# Mutating a minibinder against a bacterial nuclear transport factor 2 family protein

Target sequence: MQDAIAELEERLRQAMLASDVAALDELIADDLVFTLPTGALANKQMDLDAHRSGSEKLTAVKFLERQVQIYDKVAIVTVKTELAGTYEGENLTGTYRYTRVWAQPQGRWQIVAGHVSRVL

Starting binder sequence: EPLSLDVEEFLRQNGDFSFDSSAADSARRILRALREIGASPEDIRAVWKHFVEEYRARGGSEEDVREVREAFAQAFVFI

Predicted starting complex, target first:
Amino acid sequence: MQDAIAELEERLRQAMLASDVAALDELIADDLVFTLPTGALANKQMDLDAHRSGSEKLTAVKFLERQVQIYDKVAIVTVKTELAGTYEGENLTGTYRYTRVWAQPQGRWQIVAGHVSRVL
Amino acid sequence: EPLSLDVEEFLRQNGDFSFDSSAADSARRILRALREIGASPEDIRAVWKHFVEEYRARGGSEEDVREVREAFAQAFVFI
Repeated sequence: MQDAIAELEERLRQAMLASDVAALDELIADDLVFTLPTGALANKQMDLDAHRSGSEKLTAVKFLERQVQIYDKVAIVTVKTELAGTYEGENLTGTYRYTRVWAQPQGRWQIVAGHVSRVL
Repeated sequence: EPLSLDVEEFLRQNGDFSFDSSAADSARRILRALREIGASPEDIRAVWKHFVEEYRARGGSEEDVREVREAFAQAFVFI
């Protein structure tokens, strides 16, 4: 169970780095609720569009301090992440911490919620 | 149909163009105000574009403008 989530998290990391929209579409639930660093809410379409359009381009994604906690059919991941890249051509490079919630709304593990904050 | 944010009025009320504050502090002030009104990502992007343009037009240095741009870009980190 923890190994399955760890493998999915690695799949997510590679998809983020490659802007692999097909993989992201598989990994993200259709009803995703994601909290941006501003506190604003984003959905699956916004995330996919950022990669599809190239408005978010990542050149490095490094997971540190990843922890996975399993609660029945729900997994909670926390991970410190070093990102390098741009958003709308501007530098977003920095250290962040994600919380991602994985569940199985369609009978397979997908991200249903998440939040990211900047780590100074 | 959701009401559109009046970007120019928002910036008139919340923007700091005095240059007494650092560029990063001015950007964070705008981001905080956007959070307080529950602004959508689309509204935040619209404010971002107009704030950068106005900040430069009012004499913001190239370094200051870069700081503002980076502060907003770091606010749009996704999943």

The target is a bacterial nuclear transport factor 2 family protein, and the 79-residue binder meets it with helices 3 and 4 and a C-terminal tail. The helices lie mostly against the target's Y87, E90, N91 and L92, with helix 3 also reaching L36, T38, A40 and M46. The tail, F76 through I79, sits among largely hydrophobic target residues, including L32, F34, Y96 and I111, and its backbone hydrogen-bonds to the target's D47 and Y98.

All structures and binding effects here are computed predictions, and nothing has been measured. Each mutant is built on and compared with the baseline, meaning the best design so far. Mutations always refer to the binder.

## A73F

A73F scores below the starting design and is dropped. The alanine, on helix 4, rests against the target's E90 and L92. With phenylalanine there, the binder cannot be placed reliably, perhaps because a ring is too bulky for a space that suits a methyl group.

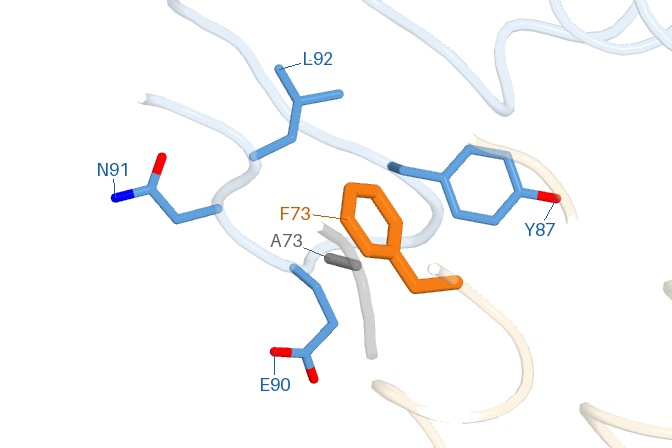
A73F, with the old side chain in gray, the new one in orange, and target residues Y87, E90, N91 and L92 in blue. Throughout, dashed lines are the polar contacts of just the one model drawn; some don't hold up in repeat predictions, and the text doesn't count them.

## W48R, A73K and F76I

Together, W48R, A73K and F76I are predicted to destabilize the complex. In the baseline, the binder's W48 and F76 both touch target Y87, so this mutant removes aromatic packing while also enlarging position 73. Its binding geometry is uncertain, and any of the mutations could be responsible.

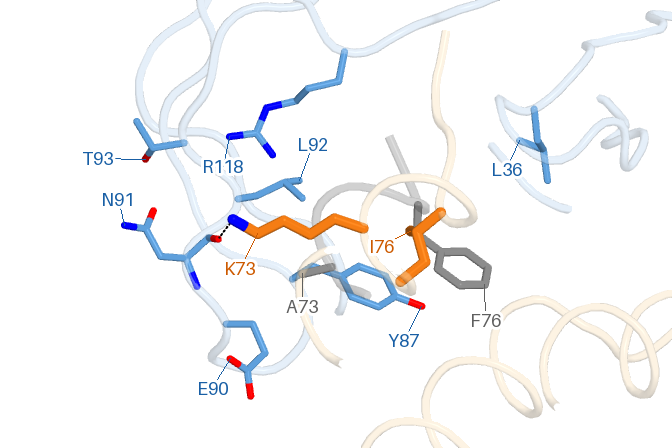
A73K and F76I near target L36, Y87, E90 and L92.

## P41E and R69I

The P41E and R69I pair is inferior by the score. Binder P41 lies against target L36, A40 and M46, a nonpolar setting for a glutamate, and isoleucine cannot replace R69's salt bridge to target E90. Both costs are plausible, but there is no dependable model to check them against.

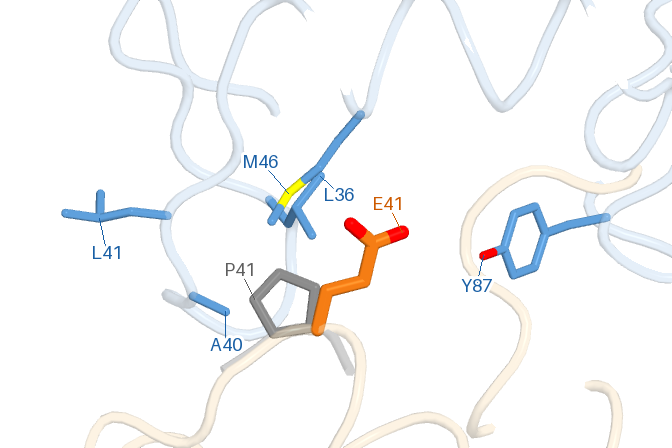
P41E, laid onto the earlier design's pose, with target L36, A40 and M46.

## Q74R and I79V

Combining Q74R with I79V leaves the score about level, so neither is kept. Arginine retains glutamine's hydrogen bond to the target's T93 backbone but loses the one to R118. The smaller valine keeps its backbone bond to target D47 and exchanges contact with I111 for L12.

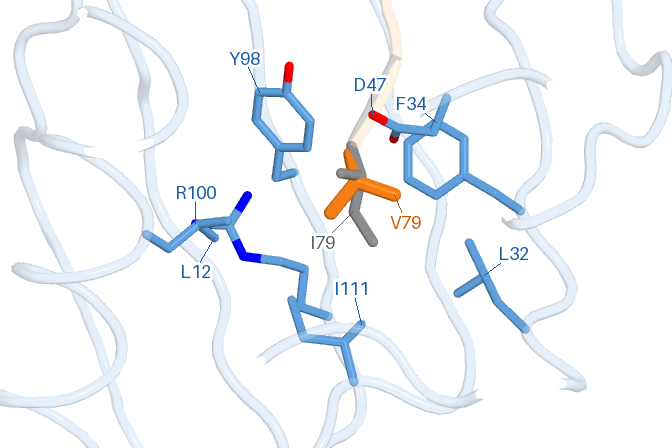
I79V among target L12, L32, F34, D47 and I111.

## Q74R

On its own, Q74R also ties with the baseline and is not adopted. It adds packing against target Y96, but places a positive charge beside target R118, where glutamine makes a hydrogen bond. The gain and the penalty may cancel.

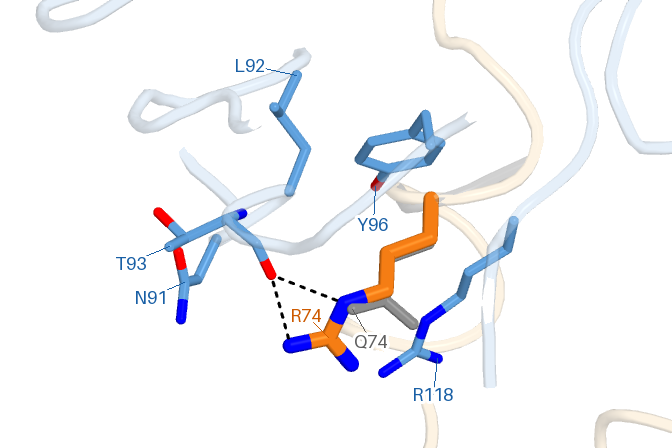
Q74R beside target L92, T93, Y96 and R118.

## R35E and Q74M

With R35E and Q74M, the design scores below the baseline. Binder R35, on helix 2, only grazes target T38, whereas Q74 makes hydrogen bonds that a methionine side chain cannot reproduce. Losing them may matter, but the mutant has no clear placement, and the charge reversal could contribute too.

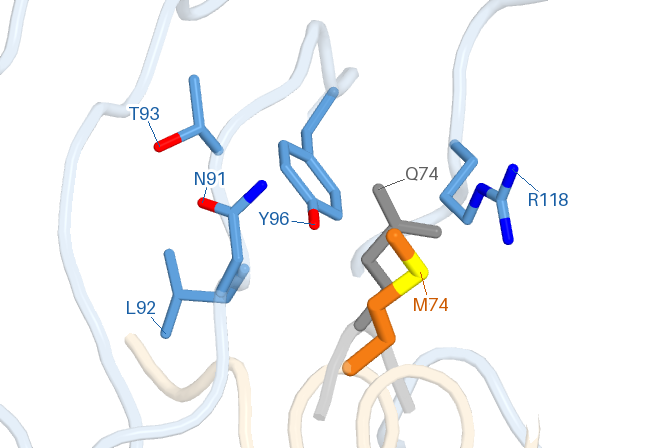
Q74M with target L92, T93, Y96 and R118.

## R28E, R45K and E70S

R28E, R45K and E70S are jointly predicted to stabilize the complex, and all three enter the baseline. Position 28 on helix 2, previously without a lasting contact, now forms a salt bridge with target R118. On helix 3, K45 preserves the packing and hydrogen bond with target Y87 and adds a salt bridge to E88. S70 still touches target N91 and gains a hydrogen bond to its backbone. Better charge matching is a reasonable explanation, though no single mutation can take the credit.

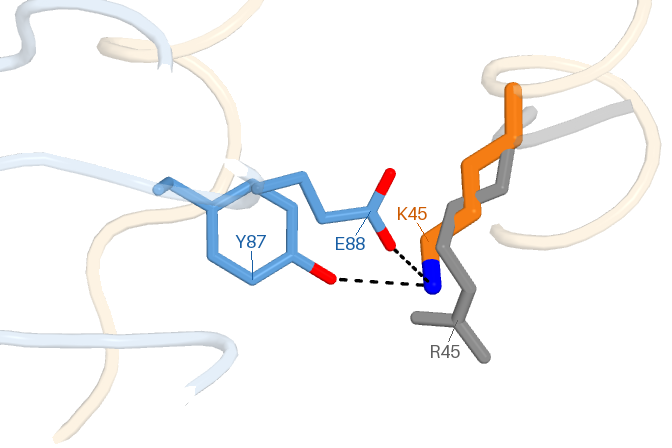
R45K next to target Y87 and E88.

## K45M

K45M is inferior to the new baseline by the score, so lysine stays. Methionine has a similar reach but lacks the charged amine that engages target Y87 and E88. No trustworthy arrangement emerges for this mutant, and the result suggests that the position needs a polar tip as well as length.

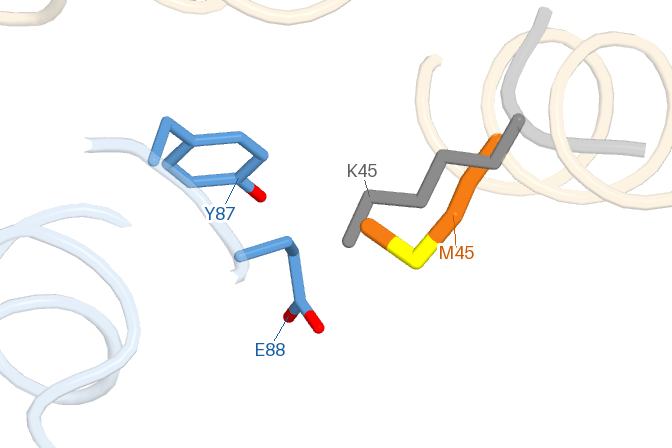
K45M next to target Y87 and E88.

## Q74R and F78M

Q74R plus F78M makes little difference to the score, and the baseline stands. R74 loses glutamine's hydrogen bonds. M78 gives up contact with target A42, A50 and Y87 but holds on to L36, M46, D47 and the backbone bond to Y98. Its neighbors may compensate, as binder V77 now reaches target L92 and binder I79 reaches target L12.

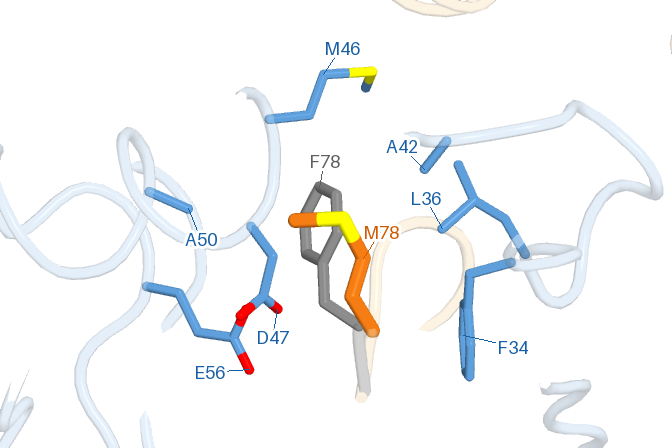
F78M among target L36, A42, M46, D47 and A50.

## K49R, A73P and F76I

The mutant carrying K49R, A73P and F76I scores far below the baseline. Binder K49 has no persistent target partner, while A73 and F76 both sit in the interface. Proline could distort helix 4, and isoleucine removes a ring from beside target L36 and Y87. The modelled complex is too uncertain to separate these effects.

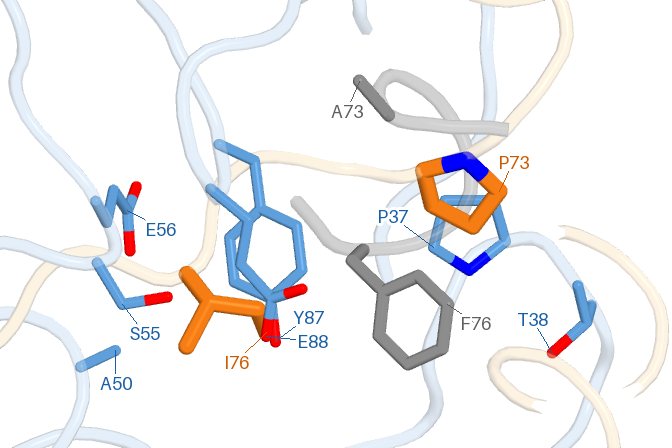
A73P and F76I, laid onto the earlier design's pose, with target P37, T38, Y87 and E88.

## F76A

F76A alone is predicted to destabilize the complex and is discarded. The phenylalanine lies against target L36 and Y87, and trimming it to a methyl group leaves the binder without a well-defined docking position. The ring probably helps seat the start of the tail.

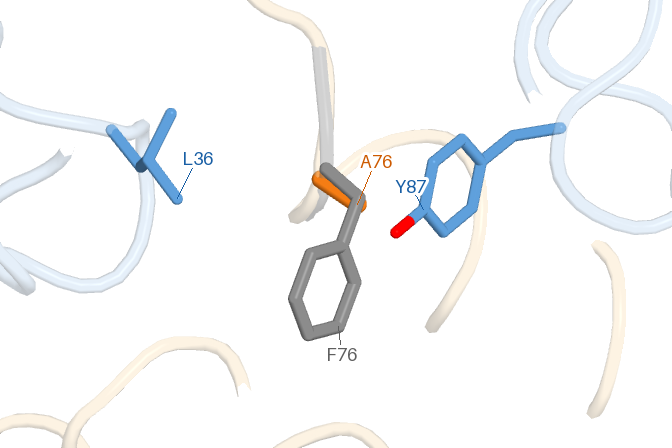
F76A with target L36 and Y87.

## A75T

A75T scores above the baseline and is carried forward. Alanine at the end of helix 4 only brushes target L36, P37 and T38, whereas threonine settles against T38. Binder I79 also gains contact with target L12. A modestly larger side chain seems to fill spare room here.

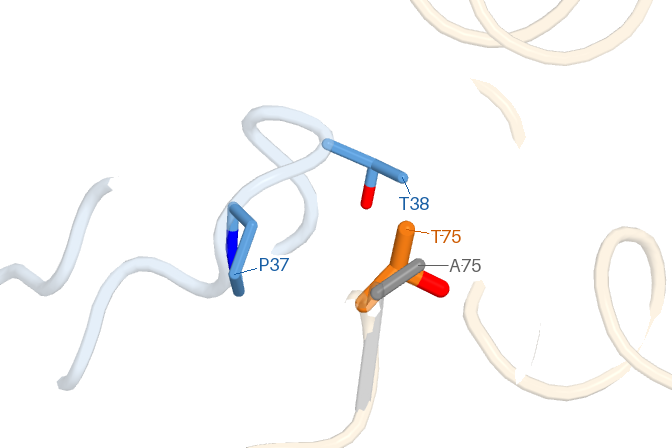
A75T beside target P37 and T38.

## T75A and I79V

Reverting with T75A while adding I79V gives an inferior score, so T75 remains. The packing against target T38 fades to a light touch, while V79 keeps all of isoleucine's partners. The reversion is the likelier cause, given what A75T does alone.

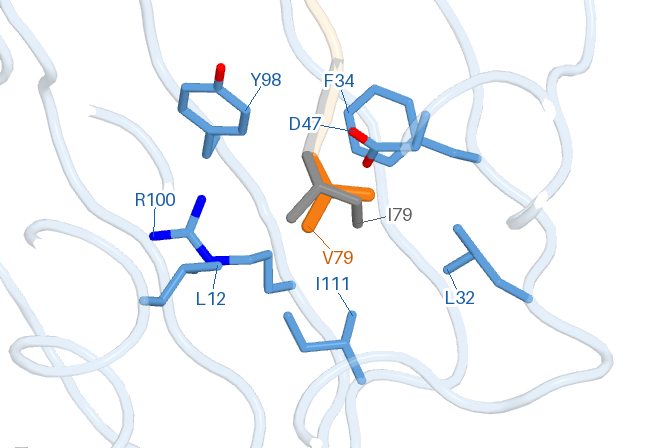
I79V surrounded by target L12, L32, F34, D47 and I111.

## R69Q and Q74R

R69Q with Q74R is superior by the score and becomes the baseline. Q69 replaces the salt bridge to target E90 with a hydrogen bond. R74 bonds to target Y96 and the T95 backbone instead of the T93 backbone. Elsewhere, binder K49 gains a salt bridge to target E88, and binder P41 and T75 pick up target L36 and P37, respectively. The benefit could come from either site or from this wider adjustment.

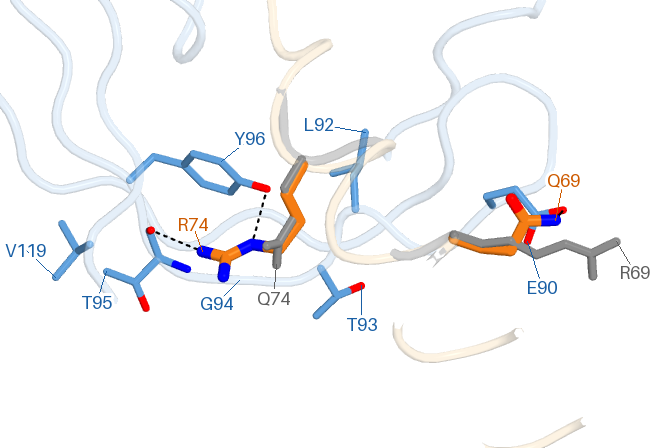
Q74R and R69Q with target E90, T93, T95 and Y96.

## R74Q

The reversion R74Q scores about the same, and the baseline keeps arginine. Glutamine returns to the target's T93 backbone, with the same packing against L92, Y96 and R118. Since the two residues again look interchangeable, R69Q probably accounts for most of the preceding gain.

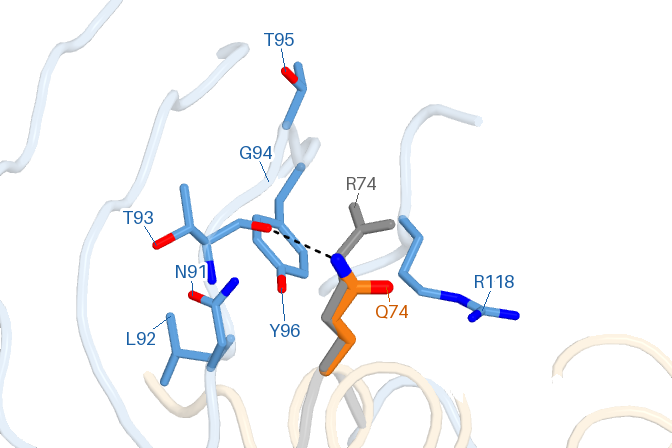
R74Q near target T93, T95, Y96 and R118.

## E28L and F76L

E28L and F76L together are predicted to destabilize the complex severely and are rejected. Leucine at 28 forfeits the salt bridge to target R118, while leucine at 76 still touches target Y87. Binder R74 also loses its bonds to target T95 and Y96, shifting to the T93 backbone with its charge close to R118. The glutamate may help offset those neighboring positive charges, although losing the aromatic ring could also be costly.

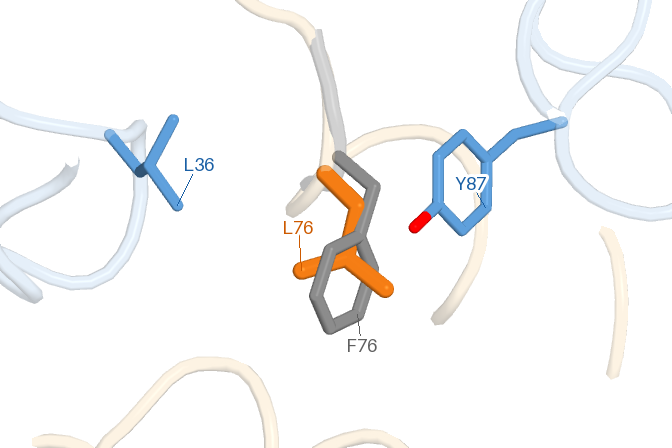
F76L with target L36 and Y87.

## P41V and I79V

P41V with I79V scores above the baseline, and both are kept. V41 only skims the target's L36, A40 and M46, where proline packs. V79 retains isoleucine's packing partners and the backbone bond to target D47, but loses one to R100. Binder V77 gains target P37 and L92, while K49's salt bridge and F78's contact with target M46 disappear. These mixed changes do not clearly explain the improvement.

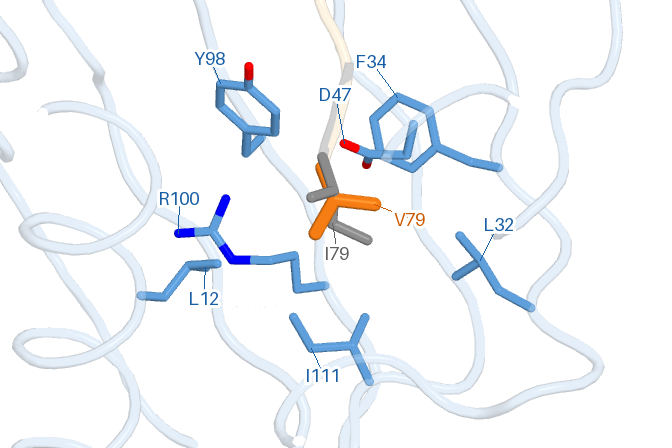
I79V with target L12, F34, D47, R100 and I111.

## The resulting design

This last mutant is the best overall and scores far above the start, with a confidently predicted interface. It carries R28E, P41V, R45K, R69Q, E70S, Q74R, A75T and I79V.

Final binder sequence: EPLSLDVEEFLRQNGDFSFDSSAADSAERILRALREIGASVEDIKAVWKHFVEEYRARGGSEEDVREVQSAFARTFVFV

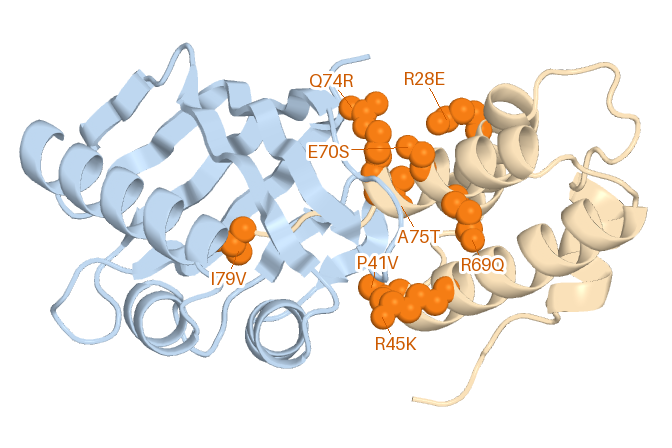
The whole final complex, with the target in pale blue, the binder in pale orange, and side chains that differ from the start as orange spheres.

## What this target wants from a binder

The predictions favor a hydrophobic tail at binder positions 76 to 79, with backbone hydrogen bonds to target Y98 and D47. Phenylalanine is preferred at 76, joining binder W48 against target Y87, while V77 covers target L92, Y96 and V116. The tip appears more tolerant: methionine passes at 78 in the one pairing tried, and either isoleucine or valine fits at 79.

Around the tail, the favored designs match the target's polar groups. They place an acid at 28 opposite R118, lysine at 45 opposite Y87 and E88, glutamine at 69 opposite E90, and serine at 70 by the N91 backbone. Threonine at 75 adds packing against target T38, and glutamine and arginine serve about equally at 74.

The predictions argue against a bulky residue at 73, trimming F76 to alanine, and replacing the charge at 45 with a nonpolar side chain. Lysine or proline at 73, arginine at 48, glutamate at 35 or 41, aliphatic replacements at 76, and nonpolar residues at 28, 69 or 74 also look unfavorable, though that evidence comes only from combined mutations.